Side-chain edits in a nanobody designed against a DUF2750 domain

The target was the DUF2750 domain-containing protein of Planctobacterium marinum.

Target sequence: MDKNIQDLLNQPAEQRYNYLINQVKQHQQIWILADDVGAVMFNSEQEDCIGIWPDEAMAQLWCTDDWDHCKPMPITIDKWLKDWIPGLEEDEVSILVMPDSNDEGVVVEPWELAERLK

Starting nanobody, numbered sequentially along the chain: QVQLQESGGGLVQAGGSLRLSCTVSGRIDSDSALGWFRQAAGKGREFVAAMAVDTGSTYHTDSVKGRFTISKDSAKNTMYLQMNSLKPEDTAVYYCAHVSDKDRGYRFGSGINWGQGTQVTVSS

The predicted pose of the binder on its target:
């Protein structure tokens, strides 16, 4: 694991959220996990979520144990805002941002994330 | 616009077999998928099996794995669900489905188009 990735994952959840926003704006893409059935859904405290990561390497760290069948998948920011955000809102699915080793991270609504990315 | 028509449902005894068919018409983009879902009385709709249009890769939910097989005949624009070793809990209305973006997938209702459904009833 990259030393910079390790240091980043040790940061508080809000700092990781800010980092993700900056990286997504710079690289114009967001990373999720997918399997043969599509985007993988997590249940976090009785809430259905999808996870997002700023790059492939961080998303790949999650592809272990119960998630070893998954792979990182990039989504352009344009497709994210035009297609994914409306769909996630319609399906009442929240977004889990860069979860740490304890599966904890900021959980935001799709419209909230979309506002931060504009 | 994609149109889907299911057929092949019916009444069968436990342990029996059925093959469902889905005739597909309209434009099918390469980033989409075709699949089967089912809905038992009083329950939500659940995913059964799917096939990616671009690769032909298939996936079956665990409860039907080894018993059900999704396949297609590209010459006839027809998708099939072969159902073997049927159990009473397989009783449901079976829907053929088109998923407009296979990457977003089958866990979300948005972007999925449904056929009219065909009833499968498995008697004990």
């Amino acid at each position: 694991m990259d030393k910079n990735i390790q240091d980043l994952l040790n940061q508080p959840a809000e700092q990781r959220y800010n980092y993700l926003i900056n990286q997504v704006k710079q690289h114009q893409q967001i990373w999720i996990l997918a399997d043969d059935v599509g985007a993988v859904m997590f249940n976090s405290e009785q809430e259905d979520c999808i996870g997002i990561w700023p790059d492939e390497a961080m998303a790949q760290l999650w592809c272990t144990d119960d998630w070893d069948h998954c792979k990182p998948m990039p989504i352009t920011i344009d497709k994210w805002l035009k297609d994914w955000i409306p769909g996630l809102e319609e399906d009442e699915v929240s977004i889990l941002v860069m979860p740490d080793s304890n599966d904890e991270g900021v959980v935001v609504e799709p419209w909230e994330l979309a506002e931060r990315l504009k | 616009q994609v149109q889907l028509q299911e057929s092949g449902g019916g009444l069968v005894q436990a342990g029996g077999s059925l093959r469902l068919s889905c005739t597909v018409s309209g434009r099918i983009d390469s980033d989409s998928a075709l699949g089967w879902f089912r809905q038992a009385a009083g329950k939500g709709r659940e995913f059964v099996a799917a096939m990616a249009v671009d690769t032909g890769s298939t996936y079956h939910t665990d409860s039907v794995k080894g018993r059900f097989t999704i396949s297609k005949d590209s010459a006839k624009n027809t998708m099939y669900l072969q159902m073997n070793s049927l159990k009473p809990e397989d009783t449901a209305v079976y829907y053929c489905a088109h998923v407009s973006d296979k990457d977003r997938g089958y866990r979300f209702g948005s972007g999925i188009n449904w056929g009219q459904g065909t009833q499968v009833t498995v008697s004990s």

All structures and outcomes described here were computed rather than measured, and real binding may differ.

The first design combined D103N and F108W in the binder's CDR3, and was predicted to bind worse than the starting nanobody. D103 had formed a backbone hydrogen bond with target A39 and rested against M73, while F108 had nestled among target A39, M41, I50, D91 and V93. The variant could not be placed reliably. Tryptophan may have been too bulky for that largely nonpolar site, but the two edits could not be judged separately.

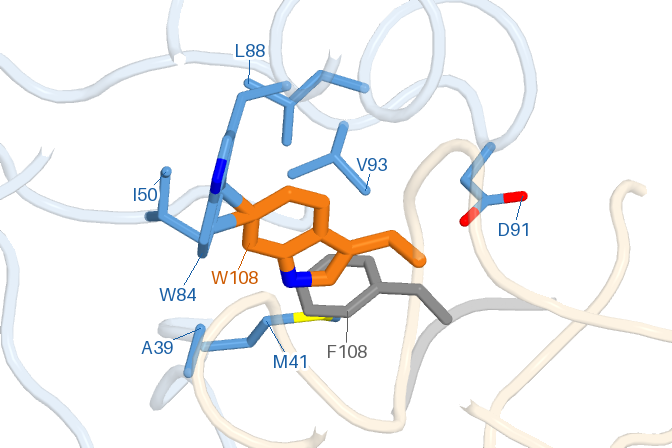
F108W beside target A39, M41, I50, D91 and V93, with the old side chain in gray, the new one in orange and target residues in blue. Only one of the repeated predictions is pictured each time, with dashes for its possible hydrogen bonds; the text goes by what most predictions agree on, which may be fewer bonds.

When D101Q and Y106M, also in CDR3, were modeled together, the complex was destabilized and its arrangement became uncertain. D101 had formed a salt bridge with target K79, which neutral glutamine cannot reproduce. Y106 had lain against target V37 and hydrogen-bonded to it, backbone to backbone. Losing either the charge or the ring could have been responsible.

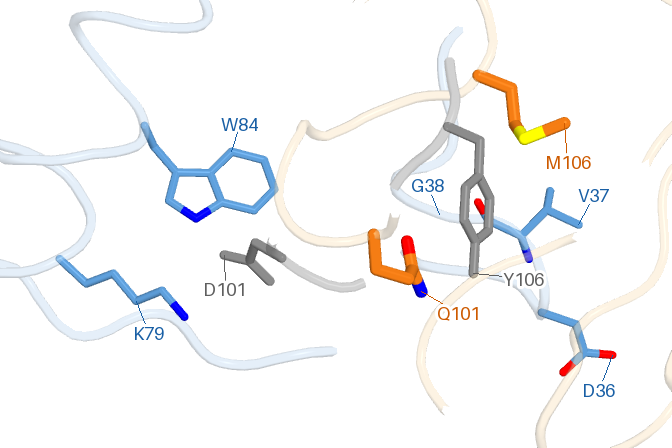
Y106M and D101Q with target D36, V37, G38, K79 and W84.

The pairing of G105D with R107V was a predicted loss for binding. Binder G105 had only grazed target V37 and G38, but R107 had gripped that loop through a salt bridge with D35, hydrogen bonds to the G38 and A39 backbone, and contact with V37 and M41. No dependable binding mode emerged. Valine lacks arginine's reach and charge, and replacing glycine may also have strained CDR3.

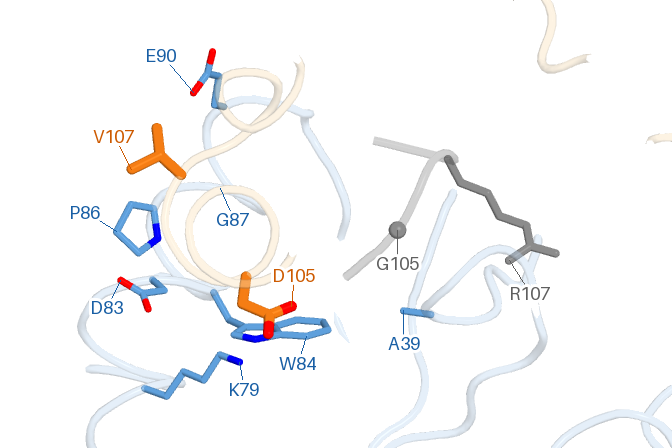
R107V and G105D laid onto the earlier design's pose, with target A39, K79, D83, W84, G87 and E90.

R104W with F108H produced looser predicted binding than the best design so far, still the starting nanobody. Binder R104 had leaned on target W84, hydrogen-bonded to the backbone of D83 and paired its own backbone with that of A39. The new complex was too uncertain to read. Histidine probably suited the nonpolar surroundings of F108 less well, although the tryptophan could equally have been at fault.

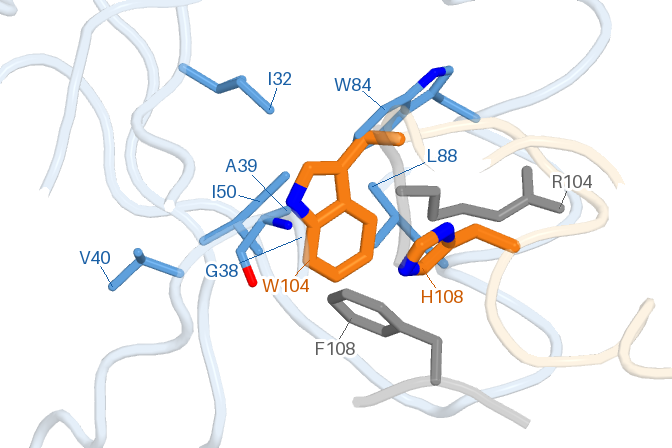
R104W and F108H laid onto the earlier design's pose, with target I32, A39, V40, I50, W84 and L88.

R104F alone was expected to make the binder stick less tightly, and left it without a well-defined position on the target. Phenylalanine could in principle lie against target W84, but its ring cannot supply arginine's hydrogen bond to the D83 backbone. In this sequence, the exchange apparently did not pay.

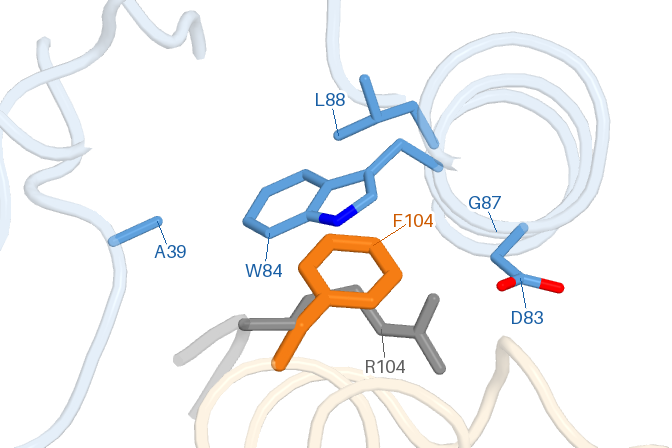
R104F with target A39, D83, W84, G87 and L88.

Against the best design so far, R107L was predicted to bind worse, with no reliable placement. Leucine offered a nonpolar surface for target V37 and M41, but nothing to pair with D35 or to donate side-chain hydrogen bonds to the loop backbone. This single edit suggested that the arginine's charged tip mattered.

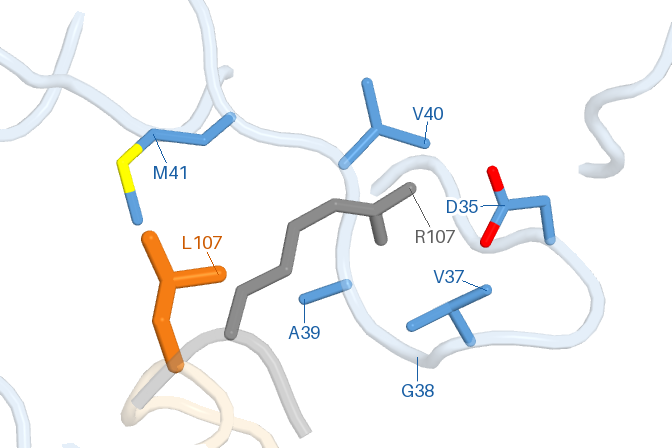
R107L laid onto the earlier design's pose, with target D35, V37, G38, A39 and M41.

With Y106L and R107N in place, the binder was again predicted to bind worse, and its position was unresolved. The edits removed both the ring beside target V37 and the charge facing D35. Asparagine can donate hydrogen bonds, but it is short and neutral, so the outcome fitted a need for arginine without isolating it. The starting nanobody remained the best design so far.

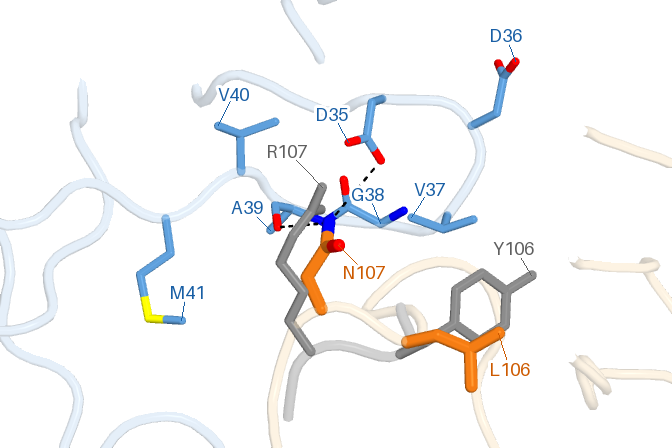
R107N and Y106L with target D35, D36, V37, G38, A39 and M41.

When Y106F was modeled, the complex was greatly stabilized, and this became the best design so far. The edit removed only a hydroxyl group. Binder F106 kept the backbone hydrogen bond with target V37 but no longer rested against that residue as tyrosine had. These local contacts did not explain so large a gain, though CDR3 may have settled more favorably without the hydroxyl.

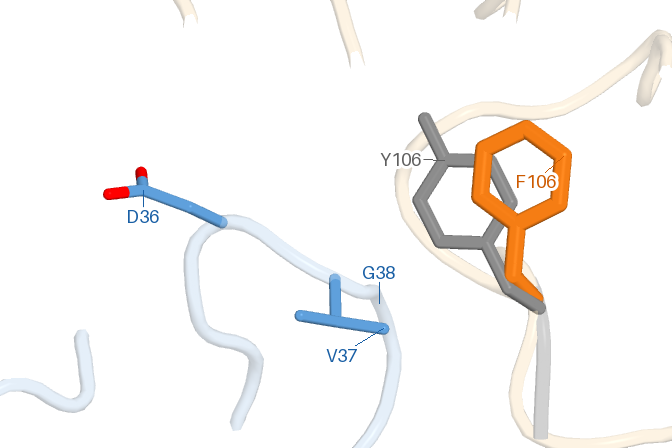
Y106F with target D36, V37 and G38.

G109I, made on the Y106F design, left predicted binding about the same and was not kept. Binder G109 had scarcely reached target D91, whereas I109 hydrogen-bonded to it through the backbone, and binder R107 gained contact with target M41. The isoleucine side chain itself found no partner, which may explain why it was tolerated without benefit.

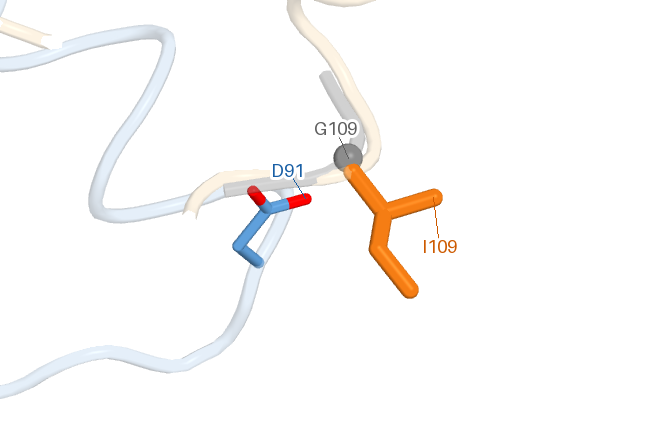
G109I with target D91.

Y59L, in CDR2, gave looser predicted binding than the best design so far. Binder Y59 had lain against target D36 and V37, and leucine touched the same two residues. The contacts therefore offered no clear explanation, although a broad, flat ring may cover this stretch of loop better than a smaller, branched side chain.

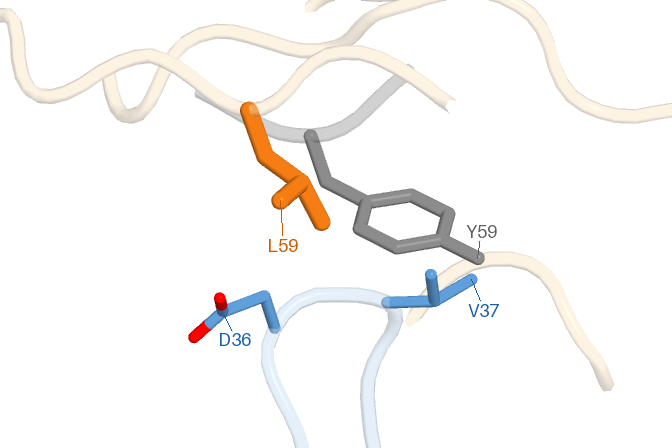
Y59L with target D36 and V37.

D101W was predicted to make the binder stick far less tightly. In the Y106F design, binder D101 had both a salt bridge with target K79 and a hydrogen bond to W84. Tryptophan replaced the small acid with a large neutral ring, and the complex lost any dependable arrangement. A carboxylate seemed well matched to these two helical residues, both of which can donate hydrogen bonds.

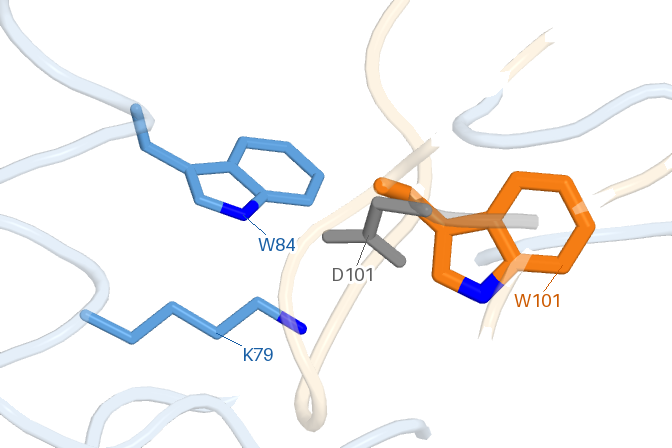
D101W laid onto the earlier design's pose, with target K79 and W84.

Compared with the best design so far, D101P with S110K was expected to bind far worse, and could not be positioned with confidence. Proline again removed the acid facing target K79. Binder S110 had touched target E90 and hydrogen-bonded to the G87 backbone and to D91. Lysine might seem suited to those acids, yet could have been too long for serine's place. Its effect was inseparable from that of proline.

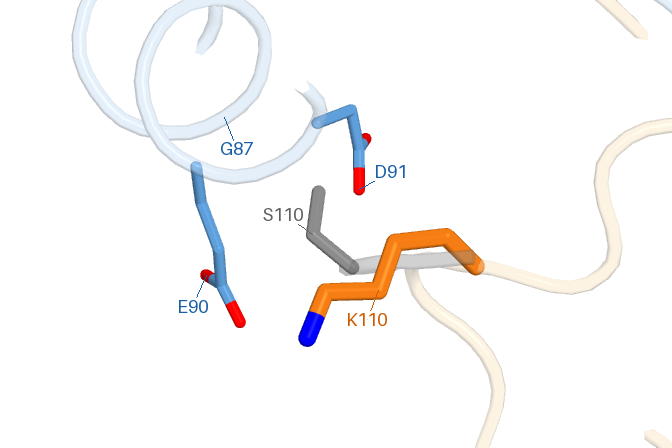
S110K laid onto the earlier design's pose, with target G87, E90 and D91.

With R104F introduced again, now alongside F106, the binder was predicted to bind better and became the best design so far. Here R104 had formed a salt bridge with target D91, hydrogen-bonded to the D83 and G87 backbone, and touched W84 and G87. Phenylalanine gave up those polar links, kept the backbone bond with A39, and lay against W84, G87 and L88. Binder R107 also gained contact with target M41, and binder F108 with D91.

The ring probably suited the nonpolar face of this helix. Since the same edit had been unfavorable alongside Y106, its benefit apparently depended on F106, perhaps because CDR3 first had to be well seated.

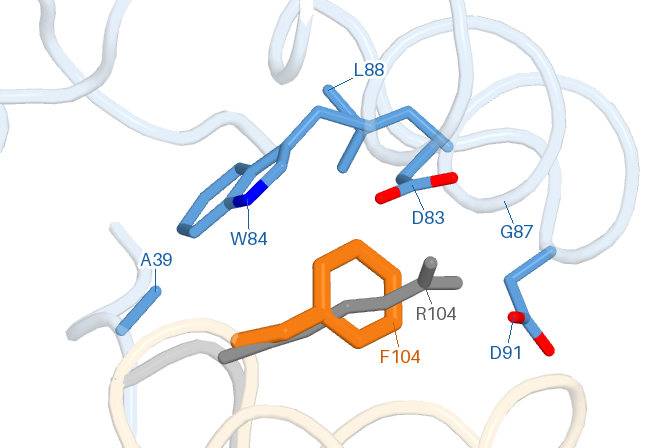
R104F with target A39, D83, W84, G87, L88 and D91.

When Y59L was modeled on the design carrying F104 and F106, the complex was severely destabilized. Binder Y59 had still rested against target D36 and V37, and this time the leucine variant had no reliable placement. Two unfavorable results in different backgrounds suggested that the tyrosine provided support which the CDR3 edits could not replace.

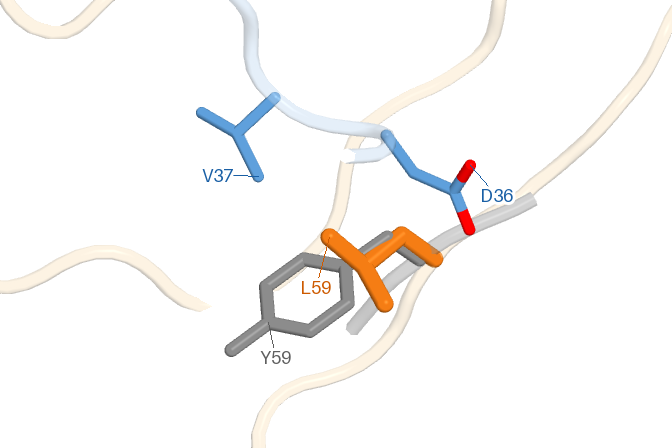
Y59L with target D36 and V37.

D103I together with G109S was a predicted gain for binding, and both were carried into the new best design so far. Like the aspartate, binder I103 paired its backbone with target A39 and touched M73 and W84, but it offered those nonpolar residues a hydrocarbon in place of a charge. Binder S109 kept glycine's backbone hydrogen bond to target D91 and added another, presumably through its hydroxyl. Both changes made chemical sense, and neither was tested alone.

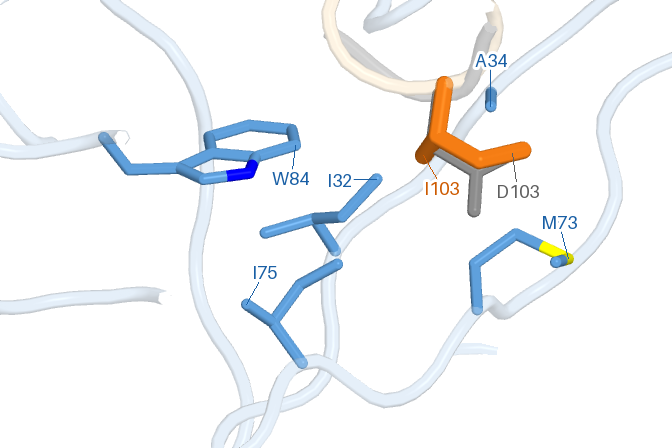
D103I with target I32, A34, M73, I75 and W84.

F106Y with S109K produced far looser predicted binding than the best design so far, and the binding mode became uncertain. Binder F106 had held the backbone bond with target V37, and S109 had been hydrogen-bonded to D91. Restoring tyrosine reversed an earlier large gain and may have sufficed to cause the loss. Lysine also removed the serine hydroxyl, however, so the cause remained open.

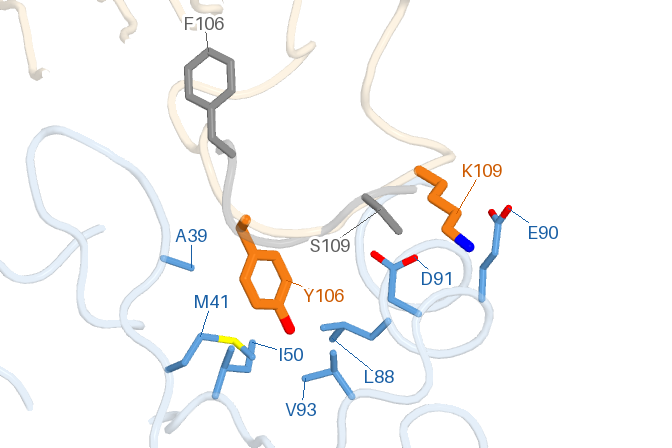
F106Y and S109K with target A39, M41, I50, L88, E90, D91 and V93.

A50I in CDR2, combined with F108Y, was expected to make the binder stick far less tightly. Binder A50 had made no steady contact, and isoleucine only brushed target D36 and V37. Binder Y108 stayed against target A39, M41 and V93 and hydrogen-bonded to the A39 backbone, but lost phenylalanine's contacts with target I50, L88 and D91. Binder D31 gained a salt bridge with target K79, while binder R107 lost touch with M41. The hydroxyl may have drawn the ring out of its pocket, though the added bulk in CDR2 could also have contributed.

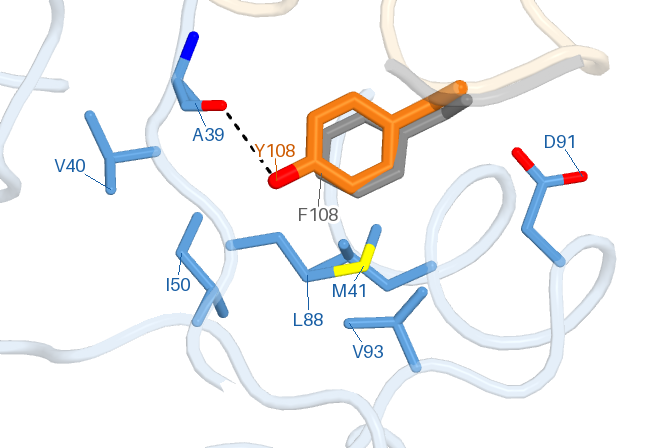
F108Y with target A39, V40, M41, I50, L88, D91 and V93.

The best design overall carried D103I, R104F, Y106F and G109S. It had a confidently modeled interface and was predicted to bind far better than the starting nanobody.

Final sequence: QVQLQESGGGLVQAGGSLRLSCTVSGRIDSDSALGWFRQAAGKGREFVAAMAVDTGSTYHTDSVKGRFTISKDSAKNTMYLQMNSLKPEDTAVYYCAHVSDKIFGFRFSSGINWGQGTQVTVSS

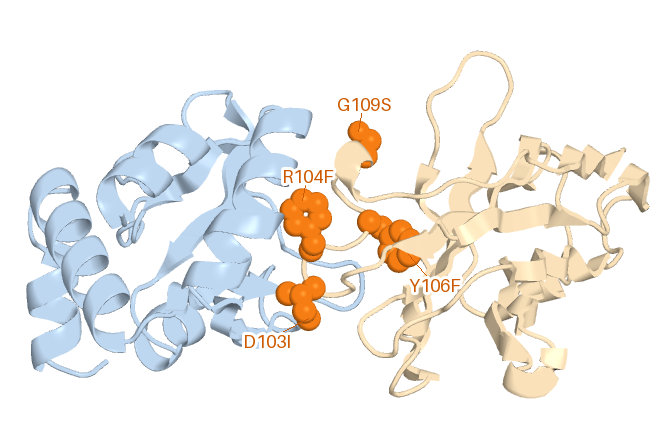
The whole final complex, with the target in pale blue, the binder in pale orange and the side chains that differ from the start as orange spheres.

Taken together, the predictions favored a CDR3 that paired its backbone with target V37 and A39 and presented nonpolar side chains to the neighboring surface: I103 against M73 and W84, F104 against W84, G87 and L88, and F108 among M41, I50, L88 and V93. Phenylalanine at binder position 106 was strongly preferred to tyrosine, and F104 helped only in its presence. Around this core, the predictions favored an acid at binder 101 for target K79 and W84, arginine at 107 for D35 and the loop backbone, and small hydroxyl side chains at 109 and 110 for D91. Outside CDR3, binder Y59 lay against target D36 and V37, with framework F47, never edited, also against V37.

The predictions argued most clearly against removing the charge at binder 101 or 107, replacing Y59 with leucine, and keeping the hydroxyl at 106. Larger or more polar rings at 108 and lysine at 109 or 110 also appeared only in poorer designs, although always alongside another edit, so the case for avoiding them was less certain.